# Nanobody variants against a bacterial four helix bundle protein

The target was a bacterial four helix bundle protein, possibly a single domain of it.

Target sequence: MGEQIKSAKDLRVYKRAYDLSMEIFTISKTWPAEEKFSLTDQIRRSSRSVCANLREAWAKRRYEAHFVSKLTDADGETAETDTWLDYALDCGYIVADEHARLTEENRAVGSMLGSMLNNPQPFVIKKQ

Starting nanobody, numbered sequentially along the chain: QVQLVESGGGLAKPGGSLRLSCVATGTGFTIIELGWYRQAPGKDRELVAEIIGSTFIRYADSVKGRFTISRDDAKNAVYLQMSDLKSEDTAVYYCNIIALEEILGEEGFYRYWGQGTRVTVSS

Structure prediction before any mutation:
């Protein structure tokens, strides 16, 4: 007998998105205080929202349209995070190697979401 | 009920190749995640390769370019082709899936692990 999945946090996409958001939290602790309520706030919000939207999608998986809507919201948050990483690089808060690594991981999360969106049916629970 | 049956492990020399297989048996399930993990003696289990949804594939950095994961949906099978094997690849390899299945009239998502297949790379 398999172990029942208790929540979205057991999915690989969630684990990767969560770890990325924690890494962004860690690196942004050293960013200038003037960014506290601007870039730092924005990138932490968008990167954390990926997991929040995934949890909401999971809760709504009885309805394909709602599930897909929340997954596209999560995908939008990955695109937003990608933008903030570009600003962090261009403002000099992270170096090129860090930017490359973080954007690669963020785009991997986006690609996972895209793969799920290409065929959402296996994730949707239907009333029987 | 779903059961995972792994095979293909064994002894290899450095630079050699092995192909691991994992077949999911049973009826009435749909797989949403597949992966290969490995655990070397005294180390934590680590992800080696994964397939998420229909098209997403990613590898651990330590195996990129040497290992290839694939699937055969008709057989409910997942494979790991291992090439250019190194001593550090010595481990027990486990396949893992998450499947949607109906049990007692209710649909749910369940994680399954294989029993493990040992890969030993030594000269």
């Amino acid at each position: 007998m398999g172990e029942q999945i208790k929540s979205a946090k057991d999915l690989r996409v969630y684990k990767r998105a969560y770890d990325l958001s924690m890494e962004i939290f860690t690196i942004s602790k050293t960013w200038p205080a003037e960014e506290k309520f601007s870039l730092t706030d924005q990138i932490r919000r968008s990167s954390r929202s990926v997991c929040a939207n995934l949890r909401e999608a999971w809760a709504k998986r009885r309805y394909e349209a709602h599930f897909v809507s929340k997954l596209t919201d999560a995908d939008g948050e990955t695109a937003e995070t990608d933008t903030w990483l570009d600003y962090a690089l261009d403002c000099g808060y992270i170096v090129a190697d860090e930017h490359a690594r973080l954007t690669e991981e963020n785009r991997a999360v986006g690609s996972m979401l895209g793969s799920m969106l290409n065929n959402p049916q296996p994730f949707v629970i239907k009333k029987q | 009920q779903v059961q995972l049956v792994e095979s293909g492990g064994g002894l290899a020399k450095p630079g050699g190749s092995l192909r691991l297989s994992c077949v999911a048996t049973g009826t009435g399930f749909t797989i949403i995640e597949l992966g290969w993990y490995r655990q070397a003696p005294g180390k934590d289990r680590e992800l080696v390769a994964e397939i998420i949804g229909s098209t997403f594939i990613r590898y651990a950095d330590s195996v990129k370019g040497r290992f290839t994961i694939s699937r055969d949906d008709a057989k409910n099978a997942v494979y790991l082709q291992m090439s250019d094997l190194k001593s550090e690849d010595t481990a027990v390899y486990y396949c893992n899936i998450i499947a949607l299945e109906e049990i007692l009239g209710e649909e749910g998502f369940y994680r399954y692990w294989g029993q493990g297949t040992r890969v030993t790379v030594s000269s």

All structures here were modeled, and every effect on binding is a prediction, not a measurement.

## 1. G108I

G108I, in CDR3, was predicted to weaken binding greatly. The binder's Gly108 had only grazed target Gln4, and with isoleucine there the complex could not be modeled reliably. The loop may need glycine's small size or backbone freedom at this point.

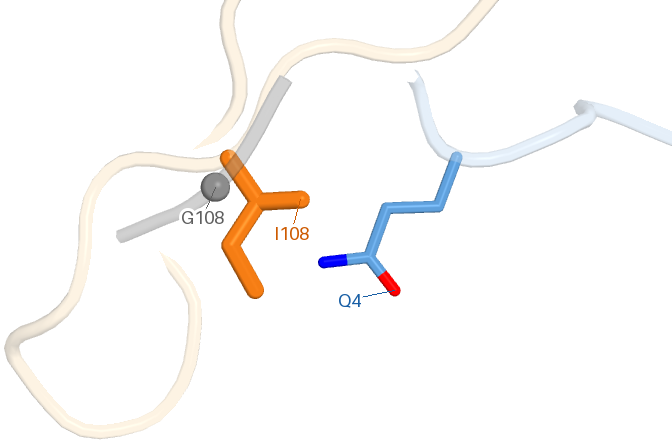
G108I beside target Gln4, with the old side chain in gray, the new one in orange and target residues in blue. Only one of the repeated predictions is pictured each time, with dashes for its possible hydrogen bonds; a bond that most other predictions lack is treated as absent in the text.

## 2. R58Y

The CDR2 variant R58Y was predicted to bind far more weakly than the parent. Arg58 had lain against target Arg16 and Ala108 and formed a salt bridge with target Glu105. Tyrosine kept only the Arg16 contact, and the binder's Glu50 lost its own salt bridge to Arg16. Removing the like-charge pairing of the two arginines apparently did not make up for two lost salt bridges.

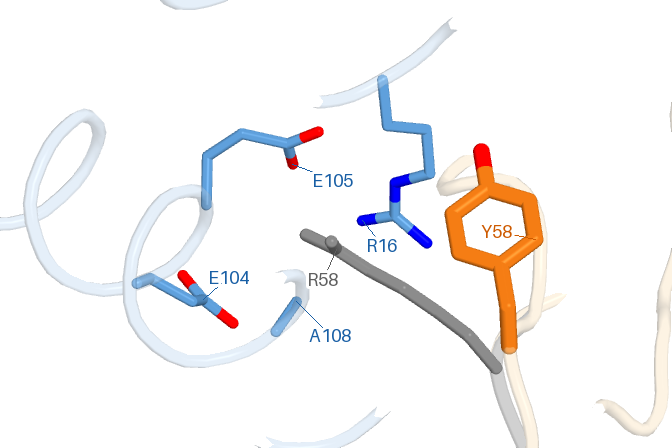
R58Y with target Arg16, Glu104, Glu105 and Ala108.

## 3. E107D

E107D, in CDR3, was predicted to strengthen binding. Glu107 had touched target Ile125 and hydrogen-bonded to the backbone of Lys126. Aspartate kept both interactions and also engaged target Lys127, through packing and through side-chain and backbone hydrogen bonds to its main chain. The shorter acid probably let the loop lie closer to the target's C-terminal tail. This variant became the parent.

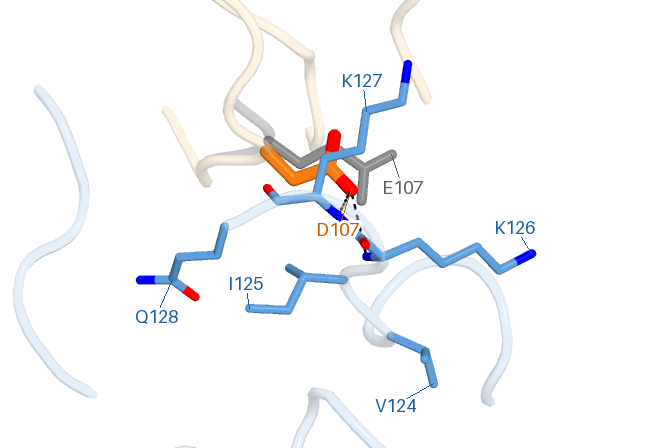
E107D with target residues Val124 through Gln128.

## 4. G105Y

A much weaker interaction was predicted for G105Y. Gly105, in CDR3, had made only glancing contact with target Lys127, and the tyrosine variant gave no dependable binding pose. With so little contact to lose, the cause may lie in the shape of the loop.

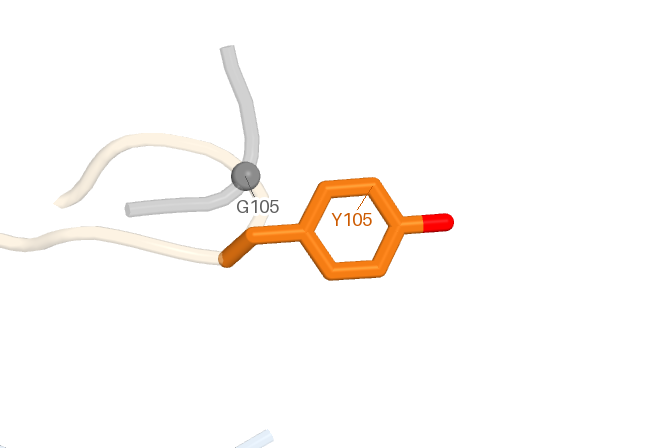
G105Y, with no target residue close enough to be drawn.

## 5. D107S

D107S was predicted to weaken binding sharply. Serine merely brushed target Lys126, giving up the aspartate's packing against Ile125 and Lys127 and its hydrogen bonds to the tail. The binder's Glu102 also lost its salt bridge with Lys127. A carboxylate at 107 seemed to hold the tail in place for neighboring residues too.

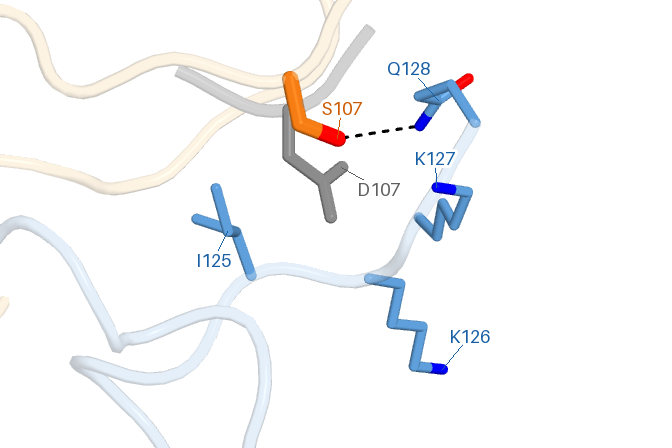
D107S with target Ile125, Lys126, Lys127 and Gln128.

## 6. I52V

With I52V in CDR2, the nanobody was predicted to bind more tightly. Like isoleucine, valine rested against target Arg12 and Met112 and hydrogen-bonded through its backbone to Ser115, so the contacts did not explain the gain. A branched side chain one carbon smaller may simply have fitted more easily. The new parent carried E107D and I52V.

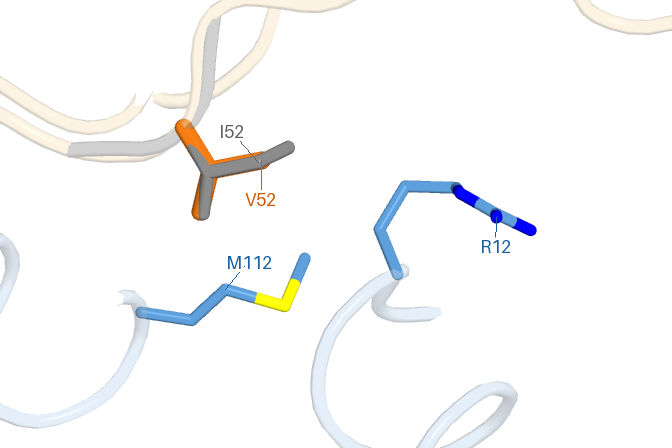
I52V with target Arg12 and Met112.

## 7. G105D

G105D was predicted to make binding much weaker. Aspartate, like glycine, only skimmed target Lys127 and Gln128. Elsewhere, the binder's Glu102 lost its packing and salt bridge with Lys127, and Val52 lost contact with target Met112. Since tyrosine had also fared badly, CDR3 may depend on a conformation that glycine adopts most readily.

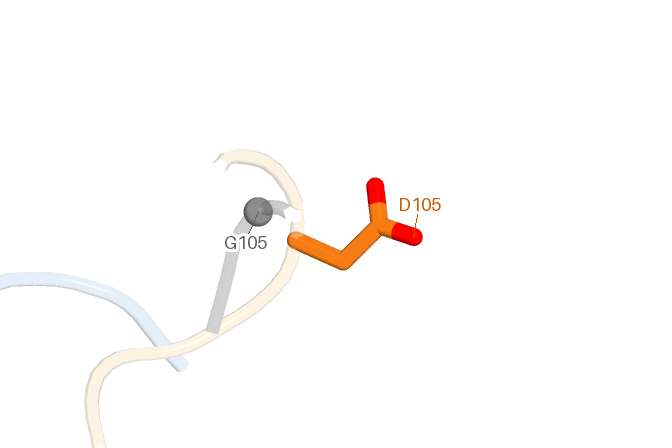
G105D, with no target residue near enough to appear.

## 8. Y110H

The CDR3 edit Y110H was predicted to weaken binding substantially. Tyr110 had lain along Gly2, Glu3 and Gln4 at the target's N-terminus, whereas the histidine variant could not be placed with confidence. The smaller, more polar ring may have covered this stretch less well.

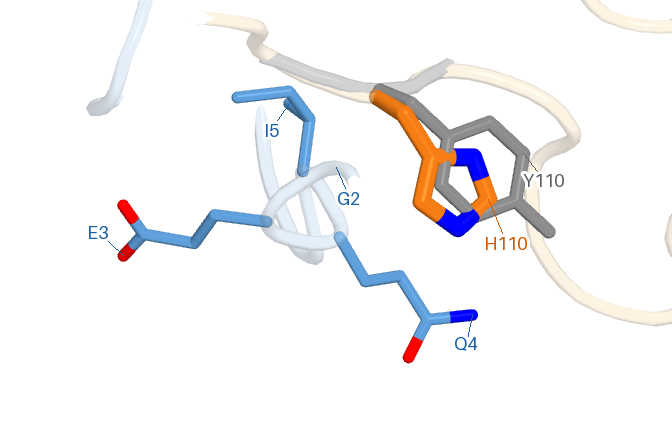
Y110H with target Gly2, Glu3, Gln4 and Ile5.

## 9. G53Y

Binding was predicted to weaken greatly with G53Y. Gly53 lightly touched target Ser115 and Phe123, and sat between CDR2 residues whose backbones bonded to Ser115. No reliable pose emerged with tyrosine, plausibly because a large ring had no room where the loop ran so near the helix.

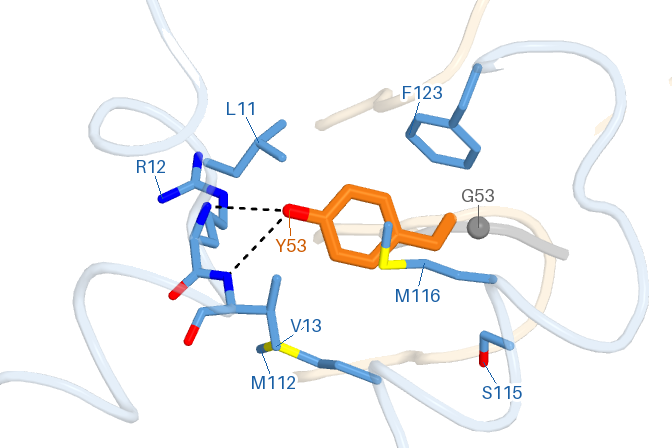
G53Y with target residues including Arg12, Met112, Ser115 and Phe123.

## 10. F109N

F109N, in CDR3, was predicted to bind much more weakly. Phe109 had nestled among target Ile5, Trp58, Arg61, Phe123 and Ile125. Asparagine retained the packing against Ile5 and Trp58 and the backbone hydrogen bond with Ile5, and added a hydrogen bond to Arg61. However, it no longer packed against Arg61, Phe123 or Ile125, and the binder's Thr30 lost target Pro122. The small amide probably left this pocket underfilled.

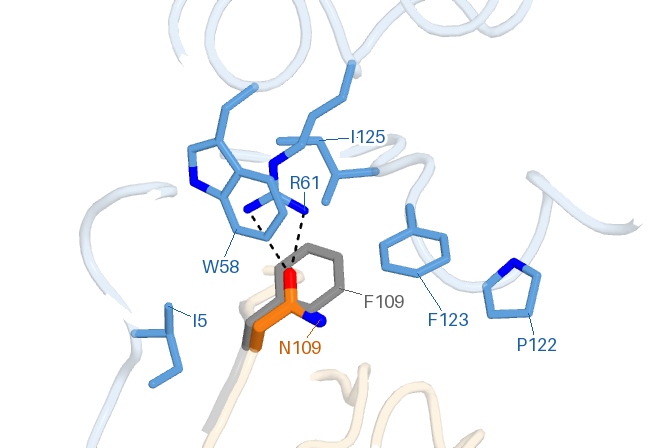
F109N with target Ile5, Trp58, Arg61, Pro122, Phe123 and Ile125.

## 11. F56R

For F56R, in CDR2, the prediction was far weaker binding. Phe56 had covered Ala108, Ser111 and Met112 on a target helix, with its backbone hydrogen-bonded to Ser115. The arginine variant yielded no trustworthy pose. A flexible, charged side chain was likely a poor substitute for a flat ring on this largely nonpolar patch.

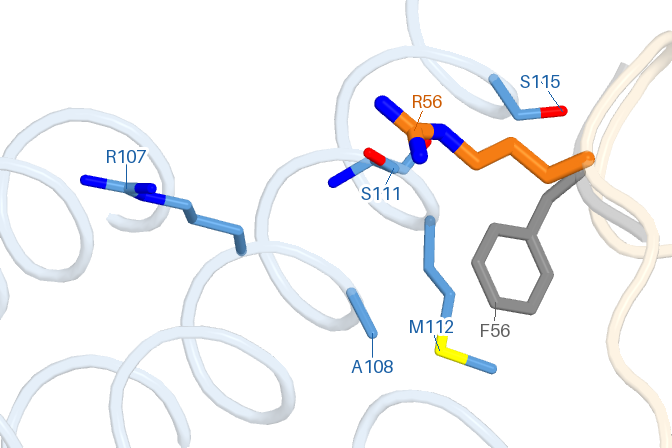
F56R laid onto the parent's pose, with target Arg107, Ala108, Ser111, Met112 and Ser115.

## 12. E102Y

E102Y was predicted to weaken binding severely. Glu102, in CDR3, had leaned against target Lys127 and formed a salt bridge with it, while tyrosine made no consistent target contact. The binder's Asp107 also lost its hydrogen bonds to Lys127, and Glu106 lost target Gln128. The charge pair appeared to help secure the end of the tail.

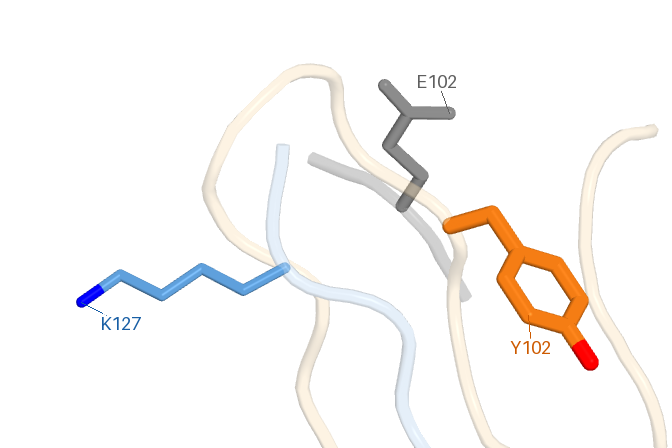
E102Y with target Lys127.

## 13. Y110R

The Y110R variant was predicted to bind far more weakly. Arginine kept the tyrosine's contacts with target Gly2, Glu3 and Gln4, reached Met1 and hydrogen-bonded to the Gly2 backbone. Meanwhile, the binder's Glu106 traded target Gln128 for Ile125 and a salt bridge with Arg62, and Glu102 lost Lys127. The local gains may have come at the cost of rearranging CDR3. Together with Y110H, this suggested that tyrosine's broad ring supported the loop's fit.

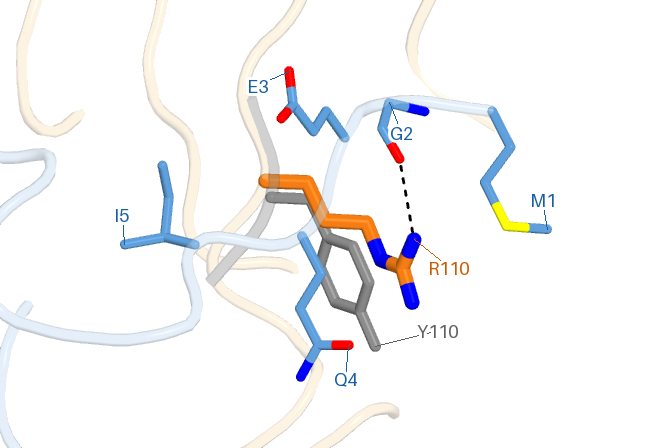
Y110R with target residues Met1 through Ile5.

## 14. E50M

A large loss of binding strength was predicted for E50M, in CDR2. Glu50 had formed salt bridges with both Arg12 and Arg16 of the target. Uncharged methionine can form neither, and the variant had no well-defined pose. The two arginines probably needed an acidic partner when covered by the binder.

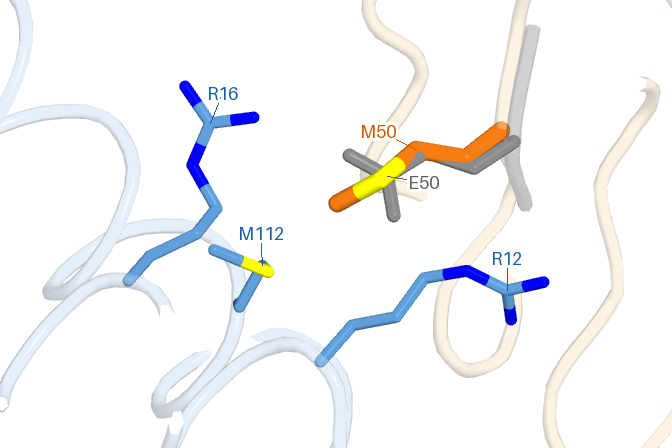
E50M with target Arg12, Arg16 and Met112.

## 15. E102W

E102W was predicted to weaken binding considerably. Tryptophan lay against target Lys126, giving up the glutamate's packing and salt bridge with Lys127. The binder's Thr30, Arg58 and Glu106 also lost contact with target Pro122, Ala108 and Gln128, respectively. As with tyrosine, aromatic bulk seemed unable to replace the charge pair.

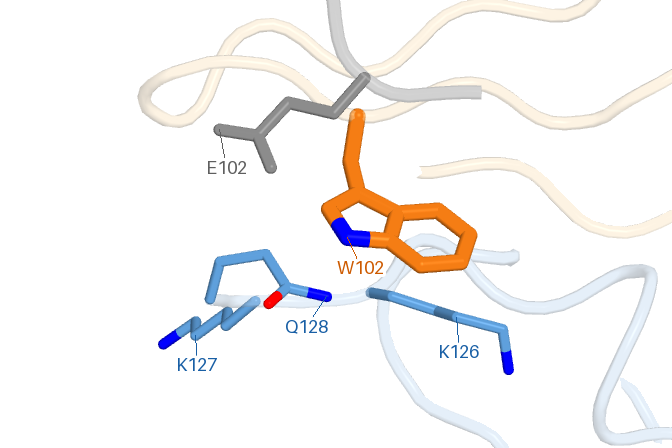
E102W with target Lys126, Lys127 and Gln128.

## 16. F109H

F109H was predicted to strengthen binding. Histidine preserved the phenylalanine's backbone bond with target Ile5 and its packing against Ile5, Trp58, Arg61 and Phe123, losing only Ile125. It added hydrogen bonds to Arg61 and the backbone of Pro122, and the binder's Arg111 gained contact with Ile5. Asparagine had also bonded to Arg61, so the advantage probably lay in combining polar groups with a ring that filled the pocket. F109H joined E107D and I52V in the parent.

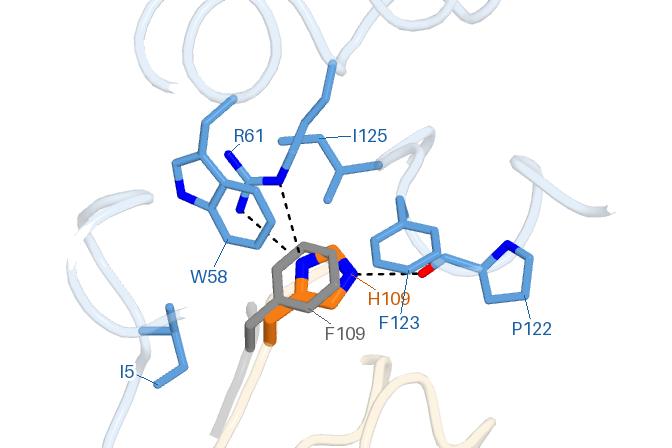
F109H with target Ile5, Trp58, Arg61, Pro122, Phe123 and Ile125.

## 17. F56V

F56V was predicted to bind much more weakly than the parent. Valine made no lasting target contact where phenylalanine had covered Ala108, Ser111 and Met112. Although the binder's Ile57 picked up Met112, Ser54 and Thr55 each lost a hydrogen bond to target Ser115, and Val52 lost Arg12. Taken with F56R, this implied that the patch needed a side chain both broad and nonpolar.

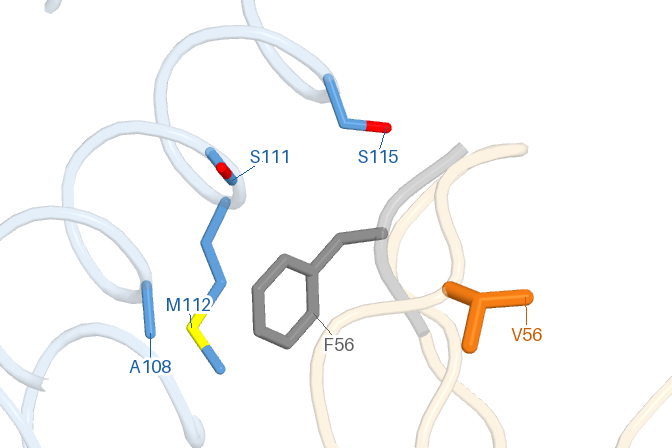
F56V with target Ala108, Ser111, Met112 and Ser115.

## The best design and what the target favored

The best design carried I52V, E107D and F109H. It was predicted to bind far more tightly than the starting nanobody, and its interface was modeled with confidence.

Final sequence: QVQLVESGGGLAKPGGSLRLSCVATGTGFTIIELGWYRQAPGKDRELVAEIVGSTFIRYADSVKGRFTISRDDAKNAVYLQMSDLKSEDTAVYYCNIIALEEILGEDGHYRYWGQGTRVTVSS

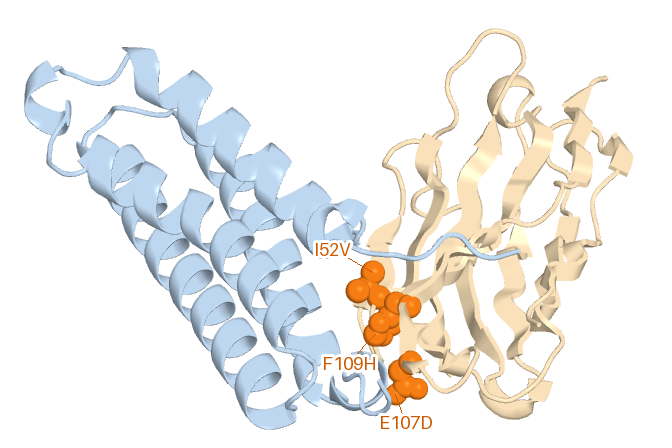
The whole final complex, with the target in pale blue, the binder in pale orange and the side chains that differ from the start as orange spheres.

On the target's helices, the predictions favored complementary charges and a close CDR2 fit: an acid at binder position 50 facing Arg12 and Arg16, and arginine at 58 reaching a glutamate (Glu105 at the start, Glu104 in the final model). They preferred valine to isoleucine at 52, glycine at 53 near Ser115, and a broad nonpolar ring at 56 over Ala108, Ser111 and Met112.

For CDR3, which engaged both ends of the target chain, they favored glutamate at 102 to pair with Lys127 and aspartate at 107 to bond to the tail's backbone. Position 109 did best with a hydrogen-bonding ring among Ile5, Trp58, Arg61 and Phe123, and 110 with tyrosine along the N-terminus.

The predictions argued against replacing the glycines at 53, 105 and 108, removing the charges at 50, 58, 102 and 107, or giving up the rings at 56 and 109. The edits they favored were small changes of size or polarity that kept nearly all existing contacts.